# Reshaping a nanobody against an archaeal ABM domain

Our starting design was a 124-residue nanobody, modelled with its CDR3 lying across two helices, a loop and a strand of the target, and its CDR1 alongside. The target was an ABM domain-containing protein from Candidatus Heimdallarchaeota archaeon LC_3.

Target sequence: MVHITISYSVEDYDKWNSTFNFHSETRKKAGCLSATVYVNPDDRNSLNILFEWDSKENFNKFLSNPELKEGMAKSGLTSQPTIKFWDLHKE

Starting nanobody: QVKLEESGGGLVQAGGSLRLSCAASERIFRINDMAWFRQAPGAEREFVAVISRRDGSTYYADSVKGRFTISRDNAKVTVYLQMNNLKREDTAVYFCAVQLFTIDYENADFVQYWGQGTQVTVSS

Predicted complex (target, then binder):
Amino acid sequence: MVHITISYSVEDYDKWNSTFNFHSETRKKAGCLSATVYVNPDDRNSLNILFEWDSKENFNKFLSNPELKEGMAKSGLTSQPTIKFWDLHKE
Amino acid sequence: QVKLEESGGGLVQAGGSLRLSCAASERIFRINDMAWFRQAPGAEREFVAVISRRDGSTYYADSVKGRFTISRDNAKVTVYLQMNNLKREDTAVYFCAVQLFTIDYENADFVQYWGQGTQVTVSS
């Protein structure tokens, strides 16, 4: 299991959110375990998405998916998505 | 609309130099990291160089380090590839590329948009 953040901005949050939710089952079939969307409190169009994926390999395979490229082109991005990998910190 | 226009390819003798140019839209140039890939006959496209839109930092394939320089000109909305000390192994179609993500920029599968390509031929 890997933890991932993806941060970017979009033209229209509501349009983005509809597209994002539409692809929820596709992500689950590819290995996505959870997705939590955060927005900047001062700008709803600035997003940070916390993912859990079953593996880094499956996440990387998903990133190369042609359907994802088409979805990204339609999402109205105003910045390039920044991807970071994280470990869960034990207390 | 996405439009990438490469230019500057041609025939050059080994040891010579060429400068490739890639004109992009202002939106692409403002938002995305830009890269060069190349494809020799019978081979897969391979990464050459990338320049970060954020801070201008650059990264090169080992085969071109020290000989090639990627740069960007914000006023002209253009990315360049300066190729020095060219070798026969550098013969390929060179593609301007728009990077989709900030990870694994060497992976051609993560390129969102490709230019049409410009031929570089290095003769002995």

Numbering runs sequentially along each chain, without an antibody scheme. In CDR3, Leu100, Phe101, Ile103 and Phe110 covered a largely hydrophobic target patch around Leu63, Leu68, Met72, Pro81 and Ile83. In CDR1, Arg27 reached the target's Glu11, while Ile31 and Asp33 met the loop running from Leu77 to Pro81.

Every structure and binding outcome here was a computational estimate, and none was measured. Each candidate was made from, and compared with, the best design so far, which we will call the parent.

## Leu100→Ser

This CDR3 candidate ranked lower. Leucine had rested on the target's Met72, and with serine no reliable pose emerged. A small polar group was probably a poor partner for that greasy side chain.

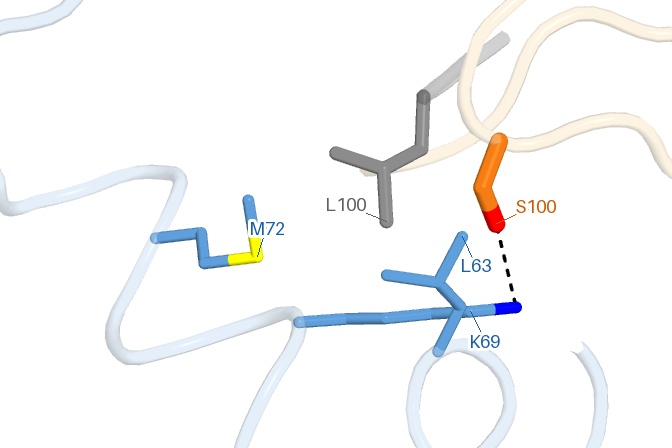
Leu100→Ser near target Leu63, Lys69 and Met72, with the old side chain gray, the new one orange and target residues blue. The close-ups each come from a single predicted structure, whose polar contacts are dashed; the text goes by what most predictions agree on, which may be fewer bonds.

## Arg27→Asn

Asparagine in CDR1 left the ranking about level, and the parent stayed. Arginine's salt bridge to target Glu11 and hydrogen bond to the Leu77 backbone disappeared, as did some contacts with Gln80 and Thr82. Apparently the salt bridge was dispensable.

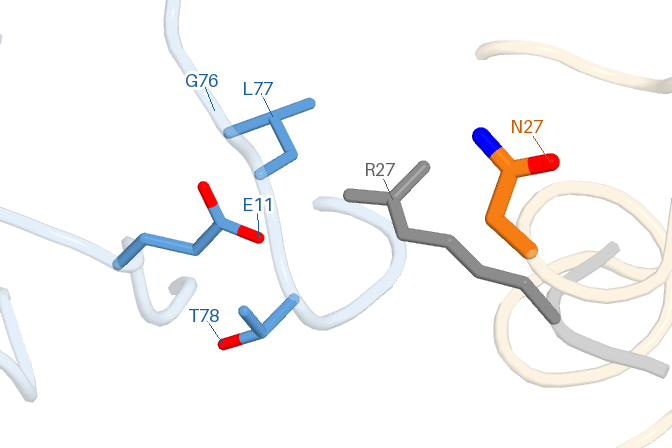
Arg27→Asn beside target Glu11, Gly76, Leu77 and Thr78.

## Ile31→Leu

This CDR1 mutation was predicted to weaken binding. Isoleucine had lain against Thr78 and Ser79 in the target loop, whereas the leucine candidate could not be placed with confidence. The two are equally large, so branching may have mattered.

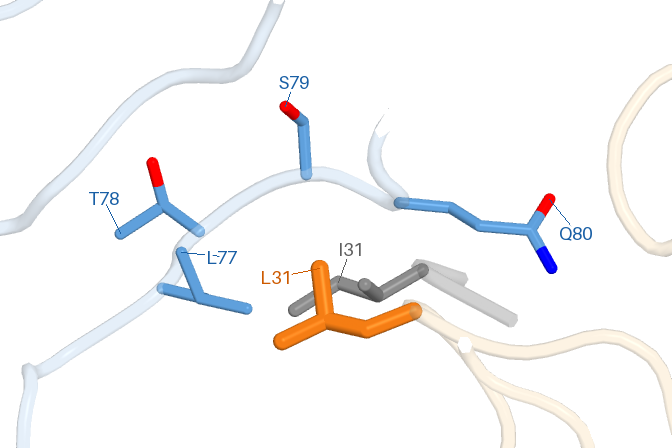
Ile31→Leu beside the target loop from Leu77 to Gln80.

## Arg27→Tyr

Tyrosine at this CDR1 position ranked lower, and its pose was uncertain. Since asparagine had given up the same salt bridge without penalty, the rigid, bulky ring was a likelier problem than the missing charge.

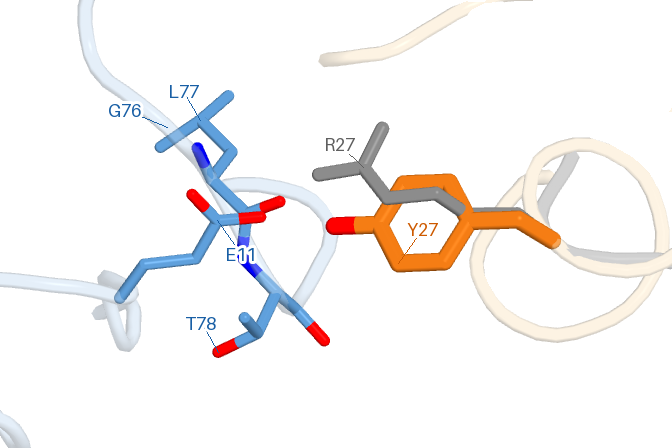
Arg27→Tyr, laid onto the parent's pose, near target Glu11, Gly76, Leu77 and Thr78.

## Asp109→Glu

Lengthening this CDR3 acid weakened predicted binding. Aspartate had touched target Ser64 while its backbone hydrogen-bonded to Lys69. Glutamate kept the charge but gave no dependable pose, suggesting that the shorter side chain fitted better.

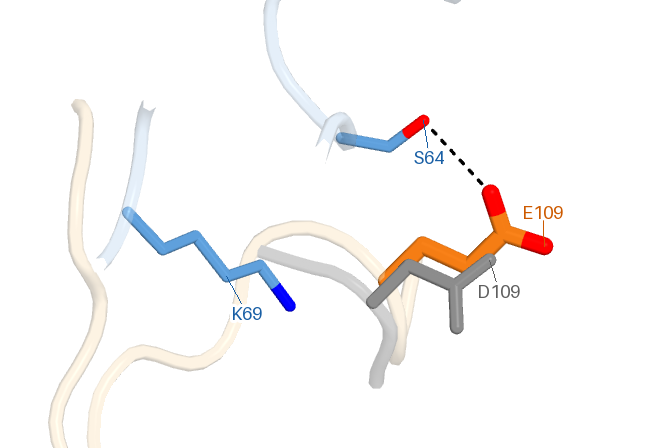
Asp109→Glu near target Ser64 and Lys69.

## Phe101→Leu

The candidate ranked below the parent. This CDR3 ring had spanned the target's Leu63, Leu68, Pro81 and Ile83. With leucine the placement became doubtful, perhaps because a smaller side chain could not cover that hydrophobic surface.

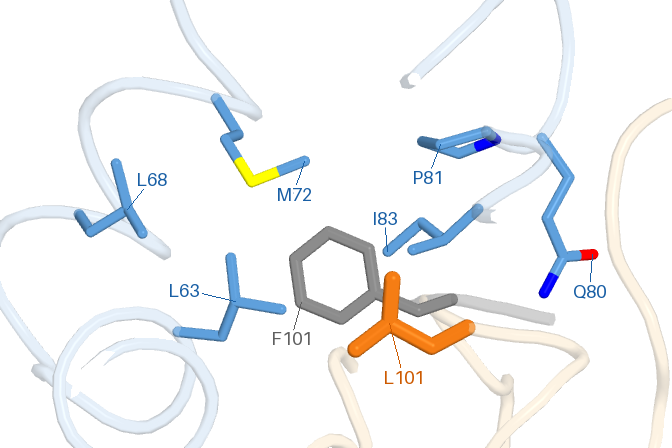
Phe101→Leu among target Leu63, Leu68, Met72, Gln80, Pro81 and Ile83.

## Asp33→Glu

Glutamate here in CDR1 ranked lower. Aspartate had pressed against target Gln80 and hydrogen-bonded to it through the binder's backbone. No convincing pose remained, and the extra length may have disturbed that close approach.

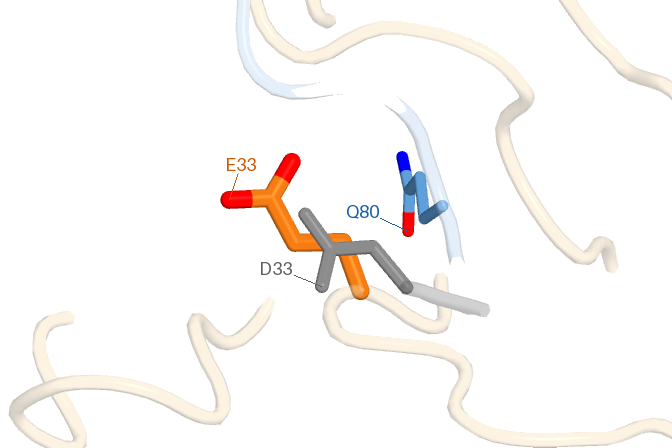
Asp33→Glu next to target Gln80.

## Asp109→Gln + Phe110→Ile

Together, these CDR3 mutations were predicted to weaken binding. The original pair had met the target's Leu63, Ser64 and Lys69, but the candidate had no trustworthy pose. We cannot separate the lost charge from the lost ring, and the starting design remained the parent.

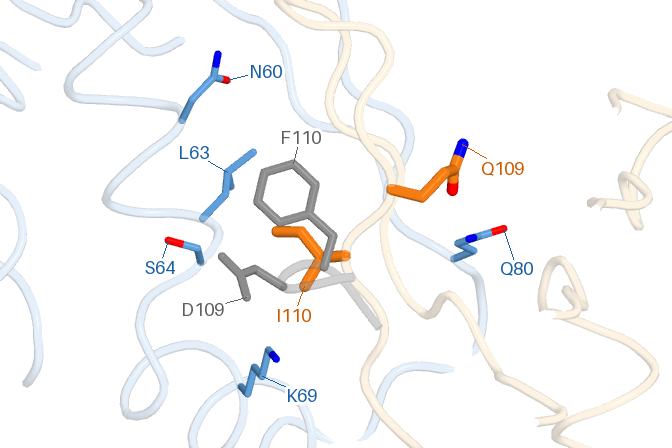
Asp109→Gln + Phe110→Ile, laid onto the parent's pose, near target Asn60, Leu63, Ser64, Lys69 and Gln80.

## Arg53→Ala + Gln99→Ile

This candidate ranked higher and became the parent. Position 53, in CDR2, had no stable target contact before or after, and position 99, in CDR3, kept its backbone hydrogen bond to target Gln80. Elsewhere contacts were lost, including that of the binder's Leu100 with Met72. The contacts did not explain the gain, and neither mutation can be credited alone.

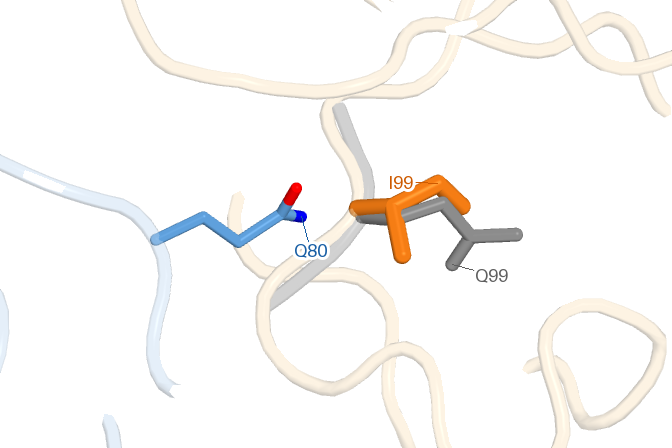
Gln99→Ile beside target Gln80.

## Asn32→Pro

Proline in CDR1 was predicted to strengthen binding, and it was carried forward. Like asparagine, it only grazed target Gln80, but its neighbours rearranged. The binder's Phe29 settled onto Leu77, Thr78 and Ser79, while Ile31 left that loop and Arg27 lost its bond to Leu77. Proline restricts the backbone, and may have favored a CDR1 shape that presented the ring.

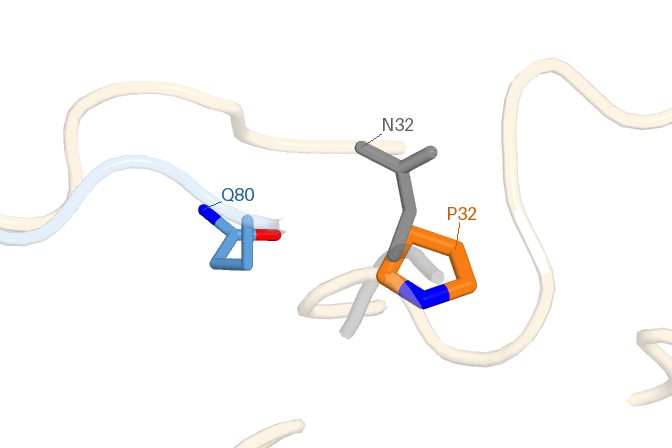
Asn32→Pro near target Gln80.

## Asp104→Gly

This CDR3 candidate ranked lower. Neither residue held a steady target contact, yet the binder's Ile103 came away from Asn60, and Leu100 traded Leu77 for Met72. Glycine's flexibility may have loosened the loop.

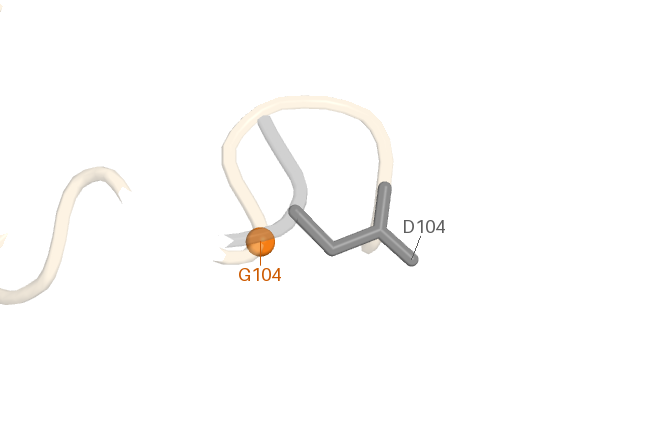
Asp104→Gly, with no target residue close enough to be drawn.

## Pro32→Lys + Phe101→Tyr

Predicted binding was essentially unchanged, so the parent was kept. In CDR1, lysine gained a hydrogen bond and packing with target Gln80, while Ile31 replaced Phe29 on the target loop. In CDR3, tyrosine hydrogen-bonded to the Leu63 backbone and kept most of the ring's packing, though not with Met72. Gains and losses may have cancelled.

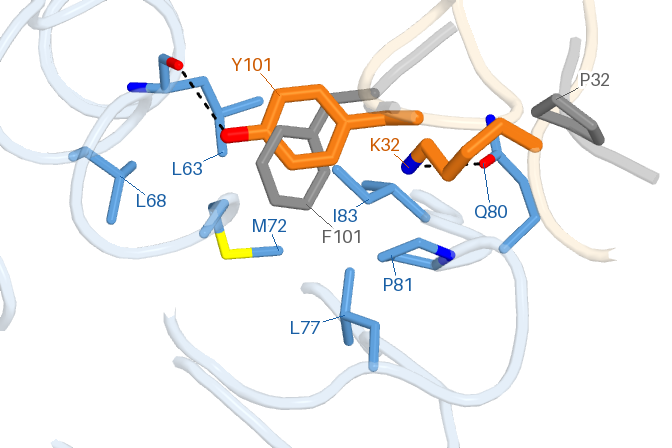
Pro32→Lys + Phe101→Tyr among target Leu63, Leu68, Met72, Leu77, Gln80, Pro81 and Ile83.

## Tyr113→Arg

Arginine near the end of CDR3 ranked lower. Both side chains merely brushed target Ala73, although the binder's Ala53 lost a contact it had by then acquired with Gln80. So small a difference did little to explain the drop.

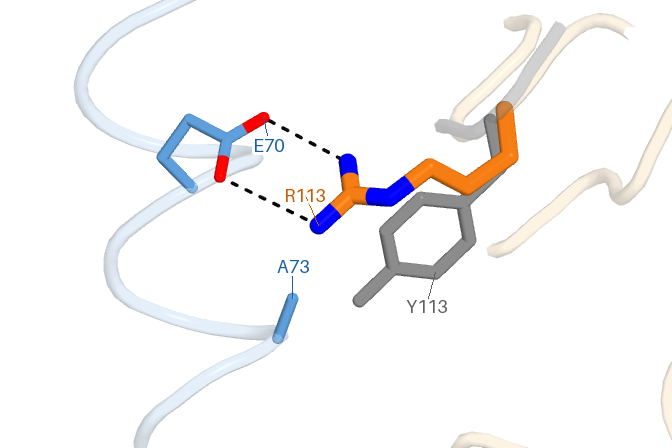
Tyr113→Arg near target Glu70 and Ala73.

## Phe110→Tyr

This candidate ranked far higher and took over as parent. The CDR3 ring still lay on the target's helical Asn60, Leu63 and Ser64, and now also hydrogen-bonded to the Asn60 backbone. The binder's Tyr113 settled onto Ala73, while Ile103 left Ile83. The hydroxyl plausibly added a directional anchor without sacrificing the ring's packing.

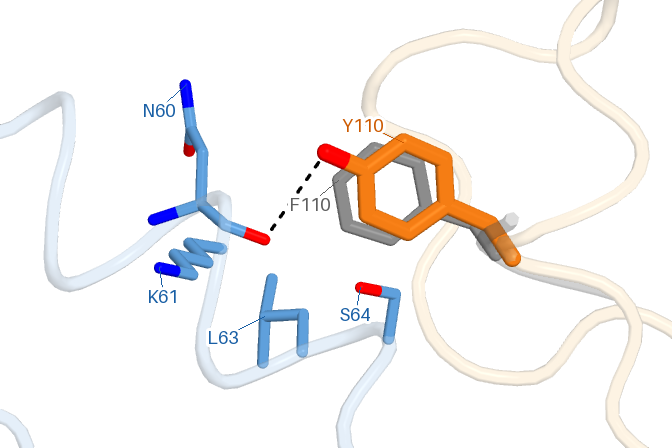
Phe110→Tyr against target Asn60, Lys61, Leu63 and Ser64.

## Phe101→Leu

On this parent, leucine was predicted to weaken binding greatly. The CDR3 phenylalanine had been touching target Leu63, Leu68, Met72, Pro81 and Ile83, and without it the pose again became unreliable. Given that tyrosine had been tolerated in a paired candidate, the site seemed to need a broad aromatic side chain.

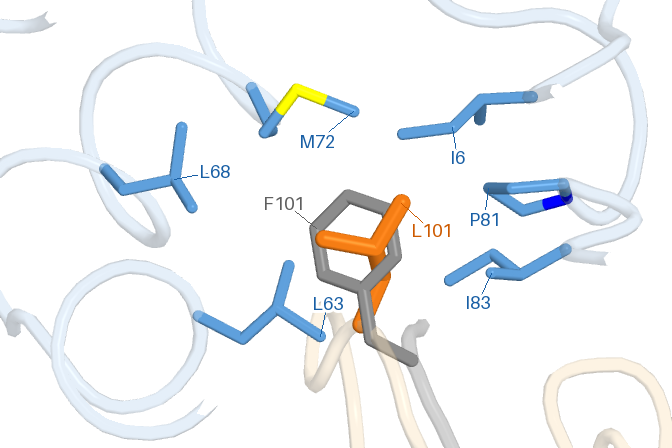
Phe101→Leu among target Ile6, Leu63, Leu68, Met72, Pro81 and Ile83.

## Leu100→Lys + Tyr113→Arg

These CDR3 mutations ranked far lower. Leucine had nestled against target Met72, Leu77 and Pro81, and tyrosine against Ala73, but the charged pair yielded no credible pose. Charges are costly to bury against nonpolar surfaces, though we cannot apportion the loss between them.

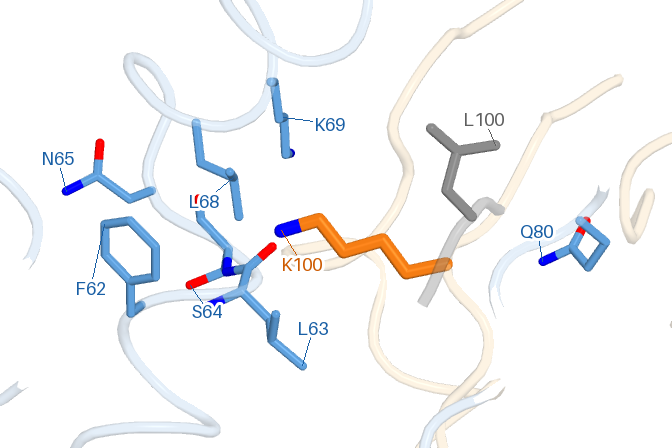
Leu100→Lys, laid onto the parent's pose, near target Phe62 to Asn65, Leu68, Lys69 and Gln80.

## Phe29→Asn + Pro32→Gln

Predicted binding fell sharply with this CDR1 pair. Phenylalanine had covered the target loop from Leu77 to Gln80, whereas asparagine made no lasting contact, and glutamine, like proline, only skimmed Gln80. The binder's Leu100 also lost Leu77 and Pro81, and Ala53 lost Gln80. Removing the ring, the proline or both may have unseated this side of the interface.

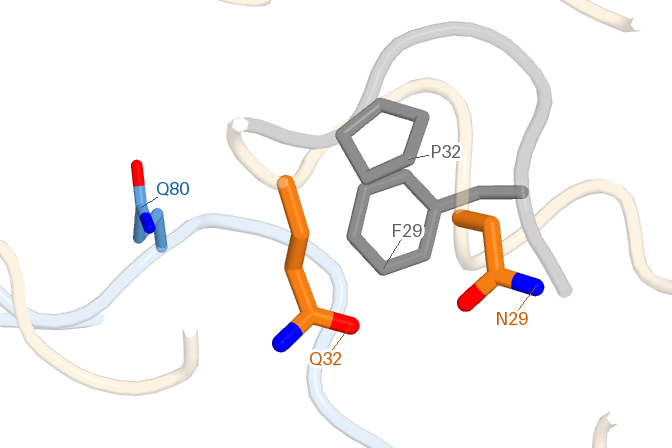
Phe29→Asn + Pro32→Gln near target Gln80, with the old binder laid onto the new pose.

## What this target wants

The best design was the Phe110→Tyr candidate, which carried Asn32→Pro + Arg53→Ala + Gln99→Ile + Phe110→Tyr. It ranked far higher than the start, with a confidently predicted interface.

Final nanobody: QVKLEESGGGLVQAGGSLRLSCAASERIFRIPDMAWFRQAPGAEREFVAVISARDGSTYYADSVKGRFTISRDNAKVTVYLQMNNLKREDTAVYFCAVILFTIDYENADYVQYWGQGTQVTVSS

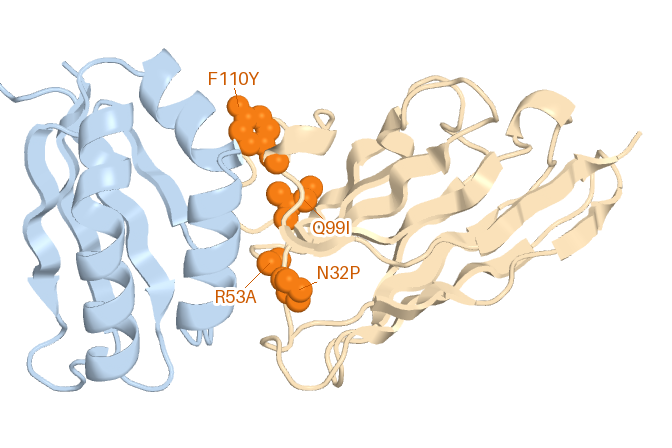
The final complex, with the target pale blue, the binder pale orange and side chains that differ from the start as orange spheres.

So what did the predictions favor? At the centre, they favored a hydrophobic leucine at binder position 100 and an aromatic ring at 101, together covering the target's Leu63, Leu68, Met72, Leu77, Pro81 and Ile83. Beside these, they preferred tyrosine at 110, which could both lie on the helix and bond to the Asn60 backbone. In CDR1, they favored Pro32, with the ring of Phe29 on the target loop.

The binder's backbone mattered too, hydrogen-bonding to target Gln80 from positions 33, 99 and 100, and to Lys69 from 109 and 111. Short aspartates were preferred over glutamates at 33 and 109.

The predictions argued against a small polar residue at 100, leucine at 101, glycine at 104, arginine at 113 and, on the starting design, tyrosine at 27 or leucine at 31. Above all, they favored keeping the hydrophobic centre covered and adding hydrogen bonds that preserved its packing.